User: The target is integrase.

Target sequence: MTSLVSLRGEDDTLWAVIATAGRKSRVANVYRSRADALQDSAWRAQQVSAYEDWLRRSRQPVPHYSVAPIRRADLPKKWSPLPALGFLRGQFI

Starting minibinder sequence: MSLKEKVREELKGKSIKELFKLLIYWYKKFEEKGYDIDSREGTIFLTVNIEIAKRFQSKDGKSSYEDYLQ

A model of the two together, with the target as the first chain:
Amino acid sequence: MTSLVSLRGEDDTLWAVIATAGRKSRVANVYRSRADALQDSAWRAQQVSAYEDWLRRSRQPVPHYSVAPIRRADLPKKWSPLPALGFLRGQFI
Amino acid sequence: MSLKEKVREELKGKSIKELFKLLIYWYKKFEEKGYDIDSREGTIFLTVNIEIAKRFQSKDGKSSYEDYLQ
Repeated sequence: MTSLVSLRGEDDTLWAVIATAGRKSRVANVYRSRADALQDSAWRAQQVSAYEDWLRRSRQPVPHYSVAPIRRADLPKKWSPLPALGFLRGQFI
Repeated sequence: MSLKEKVREELKGKSIKELFKLLIYWYKKFEEKGYDIDSREGTIFLTVNIEIAKRFQSKDGKSSYEDYLQ
């Protein structure tokens, strides 16, 4: 009967930005808001599009991003954010 | 007013260069908390990250990134 307390709603569910490159996937970032996750994903996709030719000439997998709900328990214990591709050419993350 | 909303209001007046400096700072604070997404530091980091994303989506993302590097 304690299921009447909806803990799965705002506290238990996260919206993950999932990065897939080659055969590997990881959680790049998480948000409580689906809209924020979609916005992050769209930004990352823009950066990939800007550098796609460079990635292919360098023989690197082109990352793809998707958004999915996950539970807090599904987040790896040693999780950290994955920087957007454009940041790799900057001096941060 | 939530922490997220307070931070968003404060960020509206900041340049993209200022936002990247804040991102680096709050990324370190987020790391110190073990990347706890429920922490105050995590909330601030994610909010700064989204503000940057909004700025790049209202501009050519490639152009905006290159402009920051100048």

All structures and binding outcomes here are computed predictions, not measurements.

How does the binder mutation pair p.Gln57Met/p.Tyr65Thr change affinity for the target?

Advisor: Predicted affinity stays about the same, so the starting design remains the baseline. In the binder's third helix, Met57 trades glutamine's hydrogen bonding with target Gln39 for packing against Ala42, Trp43 and Gln46. Loop residue Tyr65 rests on target Tyr51, whereas the shorter threonine only grazes Gln47 and Tyr51. A gain may offset a loss, but neither mutation is isolated.

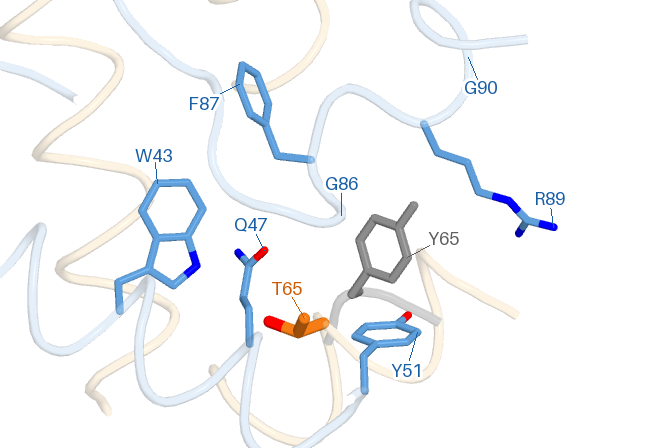
The p.Tyr65Thr site, with the old side chain gray, the new one orange, and target residues including Trp43, Gln47 and Tyr51 blue. The close-ups each come from a single predicted structure, whose polar contacts are dashed; a bond that most other predictions lack is treated as absent in the text.

User: Should I expect p.Ile50Arg to leave binding intact, or change it?

Advisor: Expect a change for the worse, so the baseline stands. Ile50, in the third helix, lies against target Tyr31, Asp36 and Gln39. The arginine variant cannot be placed reliably. A long, charged side chain may fit poorly here, despite the nearby aspartate.

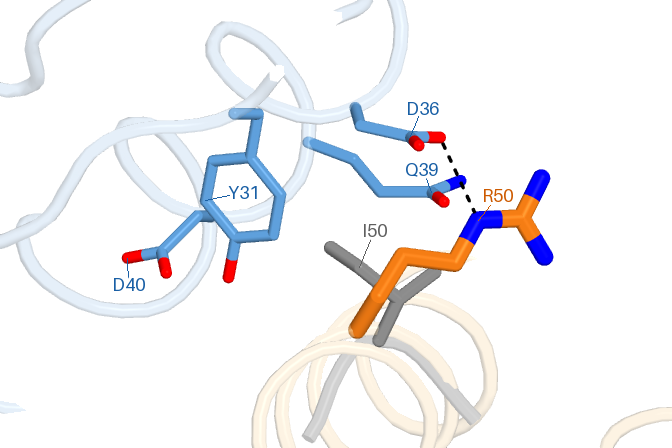
The p.Ile50Arg site with target Tyr31, Asp36, Gln39 and Asp40.

User: Comment on whether p.Ile24Phe favours or disfavours binding.

Advisor: It is predicted to do neither and is not kept. Ile24, in the second helix, has no lasting target contact, while phenylalanine reaches target Leu85 and Leu88. Binder Phe45 also gains contact with target Pro83, and binder Asn49 a hydrogen bond to the target's Ala84 backbone. However, binder Ile52 and Tyr65 lose target Trp43 and Tyr51, respectively, which may cancel the gains.

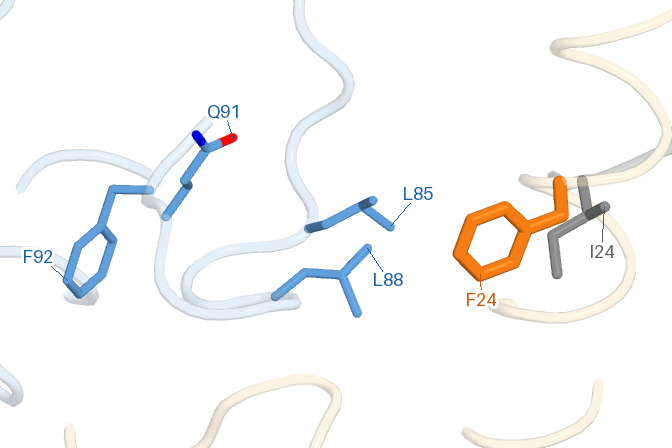
The p.Ile24Phe site with target Leu85, Leu88 and Phe92.

User: How does p.Phe45Leu/p.Tyr68Asp change affinity?

Advisor: It sharply lowers predicted affinity and is discarded. In the baseline, third-helix Phe45 meets target Pro81, and loop residue Tyr68 meets target Phe92. The variant has no dependable modelled arrangement. Removing aromatic rings from these nonpolar contacts plausibly hurts, though either mutation could dominate.

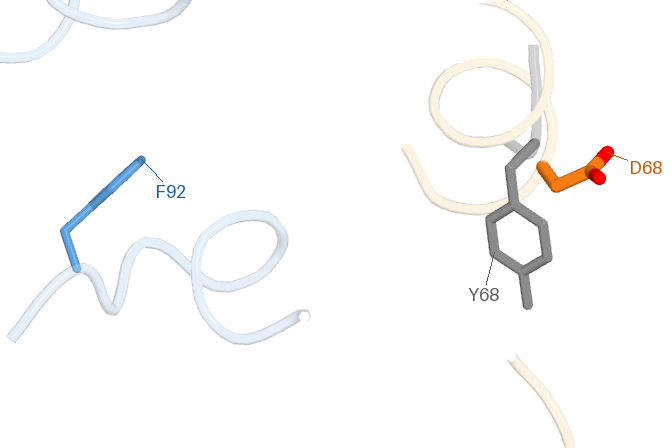
The p.Tyr68Asp site with target Phe92.

User: Should I expect p.Asp38Asn/p.Ile50Val to preserve binding, or change it?

Advisor: Expect weaker binding, so the baseline holds. The binder's loop residue Asp38 forms salt bridges with target Arg32 and Arg72, which neutral asparagine cannot do. Valine trims the side chain facing target Tyr31, Asp36 and Gln39. The lost charge is a reasonable suspect, but the mutations come together and the variant's placement is uncertain.

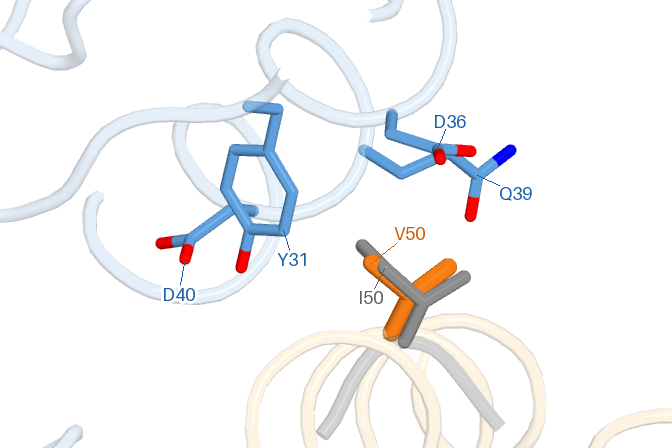
The p.Ile50Val site with target Tyr31, Asp36 and Gln39.

User: Does p.Gln57Tyr favour or disfavour binding?

Advisor: It disfavours predicted binding and is dropped. Binder Gln57 hydrogen-bonds to the side chain and backbone of target Gln39. No trustworthy structure emerges with tyrosine, whose rigid ring may sacrifice that bonding without fitting against the target helix.

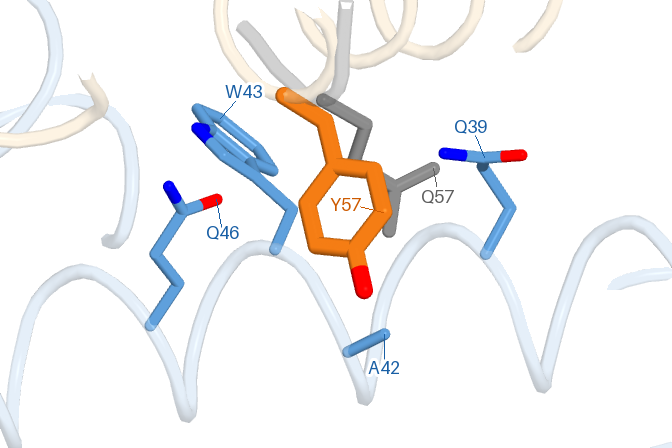
The p.Gln57Tyr site with target Gln39, Ala42, Trp43 and Gln46.

User: How does p.Lys62Trp change affinity?

Advisor: It lowers computed affinity, so lysine stays. This binder loop position has no consistent partner in the baseline, while tryptophan lies against target Gln47 and Ala50. The added packing does not explain the decline.

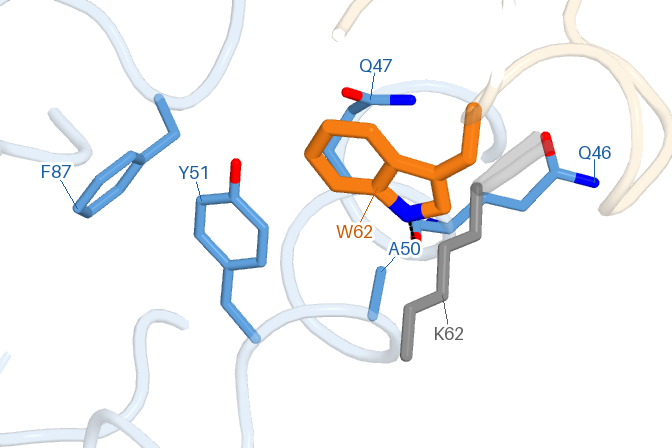
The p.Lys62Trp site with target Gln47, Ala50 and Tyr51.

User: Should I expect p.Ile50Phe to leave binding intact, or change it?

Advisor: Expect a large change for the worse, leaving the baseline as it is. Isoleucine fits against target Tyr31, Asp36 and Gln39, but with phenylalanine the binder's position is unresolved. Together with the arginine trial, this suggests limited room, even for a hydrophobic side chain.

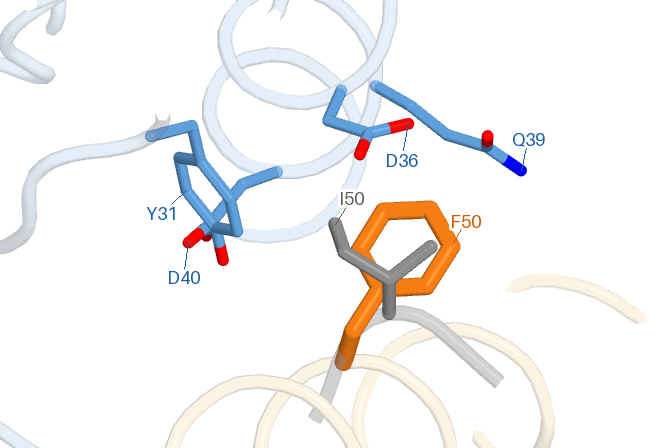
The p.Ile50Phe site with target Tyr31, Asp36, Gln39 and Asp40.

User: Comment on whether p.Lys4His favours or disfavours binding.

Advisor: It is predicted to disfavour binding and is set aside. Lys4, in the binder's first helix, forms a salt bridge with target Asp36. Histidine is shorter and mostly uncharged at neutral pH, so it probably cannot maintain that pairing, although the variant's contacts are uncertain.

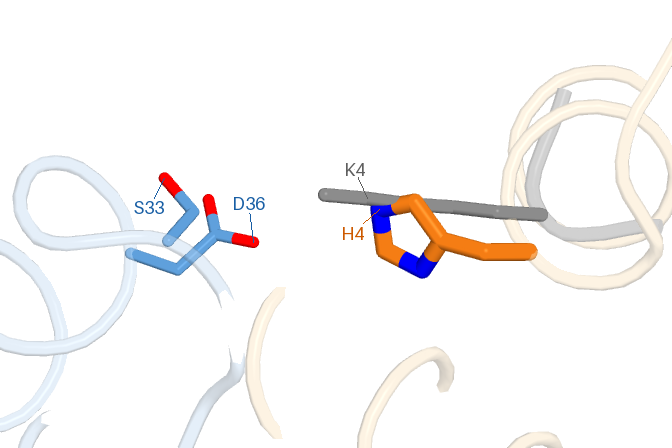
The p.Lys4His site with target Ser33 and Asp36.

User: What does p.Asn49Phe do to affinity?

Advisor: Predicted affinity falls, so asparagine stays. From the third helix, Asn49 hydrogen-bonds to target Tyr31 and Asp40. The variant yields no reliable complex, but phenylalanine's side chain cannot make those bonds and may leave the target's polar groups unsatisfied.

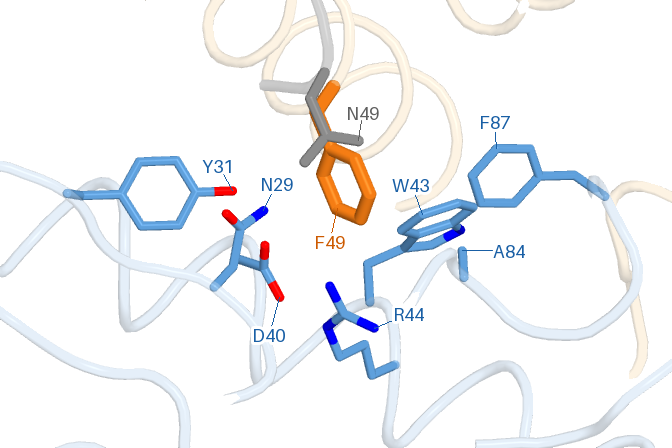
The p.Asn49Phe site with target Tyr31, Asp40 and Trp43.

User: Should I expect p.Tyr35Phe/p.Ile50Val to preserve binding, or change it?

Advisor: Expect a change for the better, and both mutations enter the baseline. In the binder's loop, Phe35 keeps tyrosine's contacts with target Trp79, Ser80 and Pro81, suggesting the hydroxyl is dispensable. Val50 still meets target Tyr31 and Asp36 but no longer Gln39, and binder Tyr65 loses its packing against target Tyr51.

These contacts do not explain the gain, and neither mutation can take sole credit. Valine is tolerated here, however, which strengthens the suspicion against p.Asp38Asn in the earlier pair.

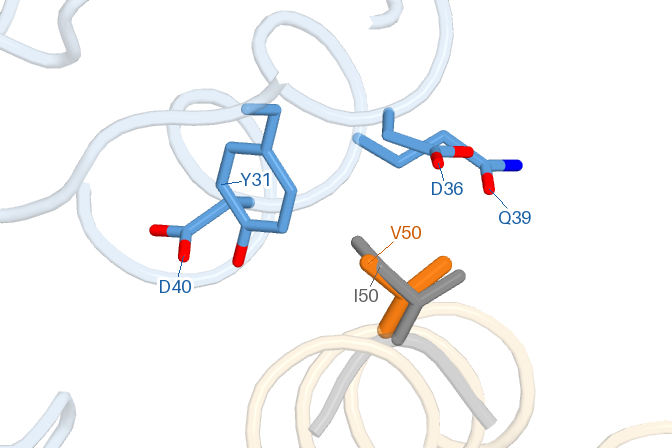
The p.Ile50Val site with target Tyr31, Asp36, Gln39 and Asp40.

User: Does p.Arg8Lys/p.Asn49Leu favour or disfavour binding?

Advisor: It disfavours predicted binding relative to the new baseline and is not kept. First-helix Arg8 has a salt bridge to target Asp36 that lysine fails to hold. Leu49 replaces hydrogen bonds to target Tyr31 and Asp40 with packing against Trp43 and Ala84. Binder Phe20 and Ile24 also gain target Leu85, and binder Leu23 gains target Ala84. The lost polar interactions seem to outweigh this extra packing, consistent with p.Asn49Phe, though each mutation's share is unknown.

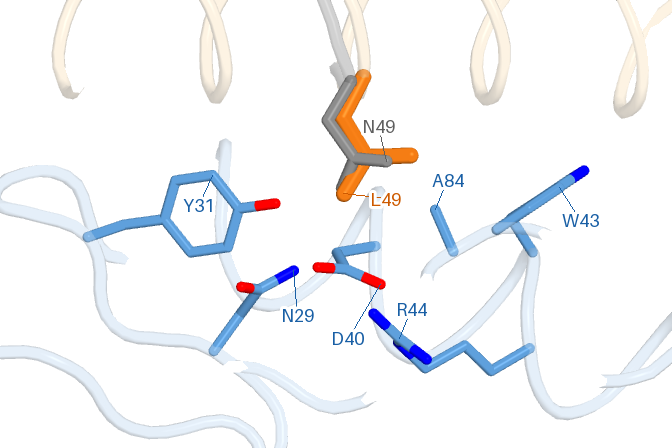
The p.Asn49Leu site with target Tyr31, Asp40, Trp43 and Ala84.

User: How does p.Phe35Met/p.Ile37Met change affinity?

Advisor: Computed affinity drops steeply, and the baseline is retained. In this binder loop, Phe35 covers target Trp79, Ser80 and Pro81, while Ile37 sits against target Leu14 and Val30. The variant cannot be positioned with confidence. Flexible methionines may substitute poorly for a flat ring and a branched side chain, but the trial does not separate them.

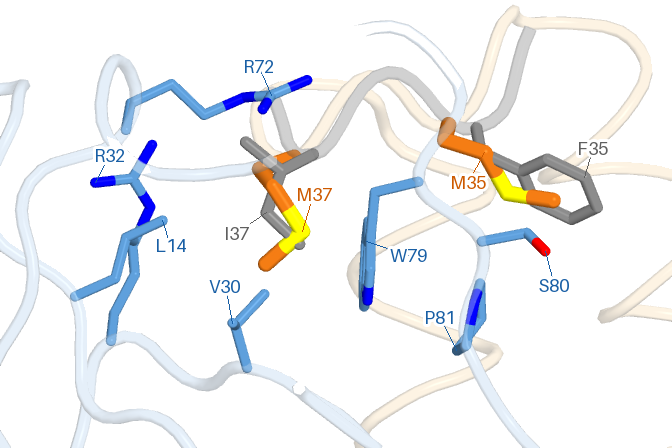
The p.Phe35Met/p.Ile37Met sites with target Leu14, Val30, Trp79, Ser80 and Pro81.

User: Should I expect p.Gln57Leu to leave binding intact, or change it?

Advisor: Expect stronger binding, and Leu57 joins the baseline. Going into this trial, binder Gln57 only brushes target Gln39, Ala42, Trp43 and Gln46. Leucine settles against Gln39, Ala42 and Trp43, and the binder shifts on the target. This patch seems to suit a medium-sized aliphatic side chain: on the starting design, tyrosine fares worse, and methionine is neutral when paired with p.Tyr65Thr.

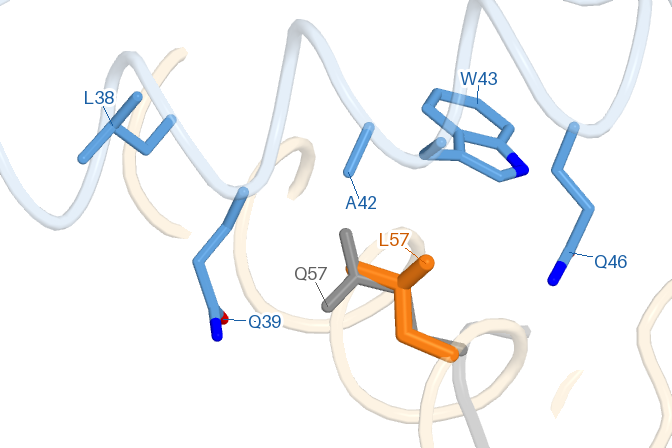
The p.Gln57Leu site with target Gln39, Ala42 and Trp43.

User: Comment on whether p.Ser63Pro favours or disfavours binding.

Advisor: It favours predicted binding and is carried into the baseline. Neither serine nor proline at this loop position holds a contact with the target. Elsewhere, binder Tyr65 gains packing and a hydrogen bond with target Gln46, and binder Phe20 gains contact with target Leu85. Proline restricts the backbone, so it may help indirectly by steadying the loop that presents Tyr65.

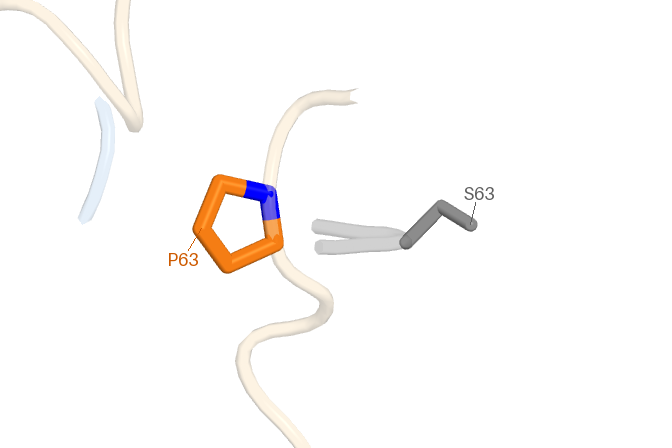
The p.Ser63Pro site, with the old binder laid onto the new pose and no target residue close enough to draw.

User: How does p.Glu66Leu change affinity?

Advisor: It lowers modelled affinity, so glutamate stays. Loop residue Glu66 only skims target Tyr51, and leucine finds no stable partner. Target Gln46 meanwhile loses its hydrogen bond to the binder's Phe56 backbone, along with its bonding and packing with binder Tyr65. The cost may therefore come from disturbing the surrounding loop.

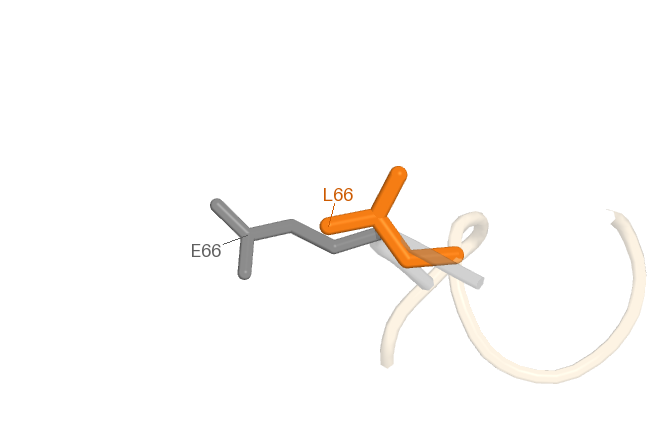
The p.Glu66Leu site, with no target residue close enough to draw.

User: Should I expect p.Tyr27Arg to preserve binding, or change it?

Advisor: Expect binding to stay about the same, so the baseline keeps tyrosine. Tyr27, in the second helix, leans on target Pro81, whereas arginine hydrogen-bonds to that proline's backbone. One interaction apparently compensates for the other.

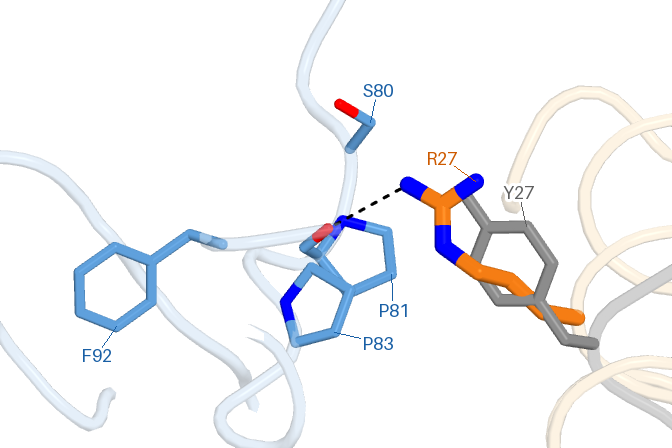
The p.Tyr27Arg site with target Ser80, Pro81, Pro83 and Phe92.

User: Does p.Val50Asp/p.Tyr65Phe favour or disfavour binding?

Advisor: It strongly disfavours predicted binding and is rejected. Binder Val50 touches target Tyr31 and Asp36, while binder Tyr65 lies along target Gln46, Gln47 and Tyr51 and hydrogen-bonds to Gln46. The variant has no credible placement. Aspartate could repel target Asp36, and phenylalanine lacks tyrosine's hydrogen-bonding hydroxyl, so either or both may contribute.

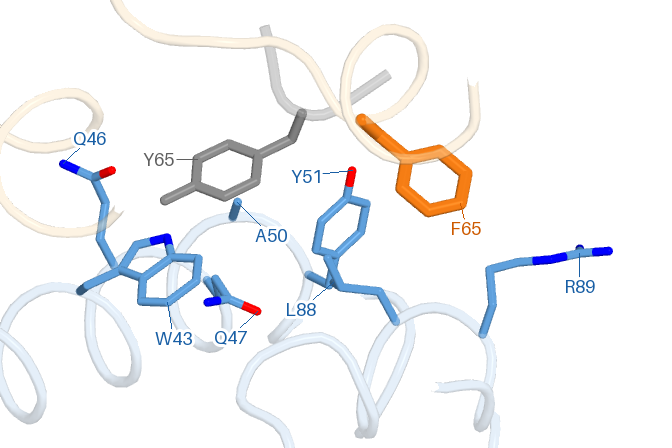
The p.Tyr65Phe site, with the variant laid onto the earlier design's pose beside target Gln46, Gln47 and Tyr51.

User: Which design is best overall, and what does this target want from a binder?

Advisor: The best carries p.Tyr35Phe/p.Ile50Val/p.Gln57Leu/p.Ser63Pro and is predicted to bind far better than the start.

Final sequence: MSLKEKVREELKGKSIKELFKLLIYWYKKFEEKGFDIDSREGTIFLTVNVEIAKRFLSKDGKPSYEDYLQ

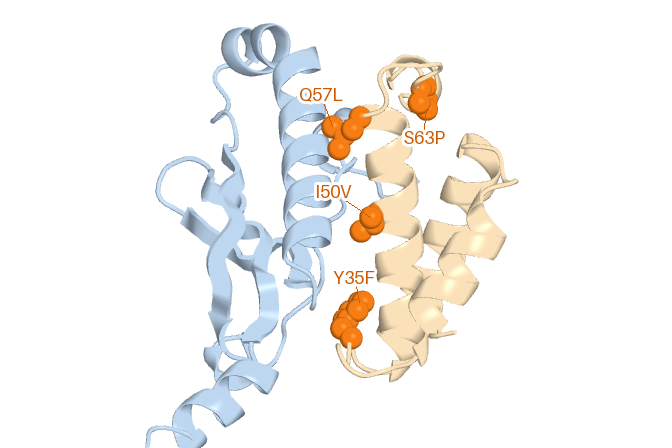
The whole final complex, with the target pale blue, the binder pale orange and the side chains that differ from the start as orange spheres.

The predictions favour a third helix that combines close packing with specific hydrogen bonds. Binder Ile52, Ala53, Phe56 and Leu57 gather around target Trp43, with leucine the best residue tried at 57. Binder Leu46 and a compact, nonpolar residue at 50 meet target Tyr31, while Asn49 supplies a polar partner for target Tyr31 and Asp40.

Around target Pro81, they favour aromatic rings at binder positions 30, 35 and 45, with either tyrosine or arginine at 27. Binder Ile37 covers target Leu14 and Val30, and binder Phe20, Ile24 and Leu69 extend the nonpolar contact. Charges are complementary, with binder Lys4 and Arg8 facing target Asp36, and binder Asp38 facing target Arg32 and Arg72. In the binder's terminal loop, Pro63 and Glu66 appear to help hold Tyr65 against target Gln46. Several of these preferences rest only on modelled contacts or paired mutations.

The predictions argue against bulk or charge at binder position 50, hydrophobic replacements at 49, tyrosine at 57 and weakened salt bridges. They also discourage tryptophan at 62, leucine at 66, and the paired replacements at 35 and 37 or at 45 and 68. Extra hydrophobic contact alone does not reliably improve predicted binding, particularly when it displaces a polar interaction.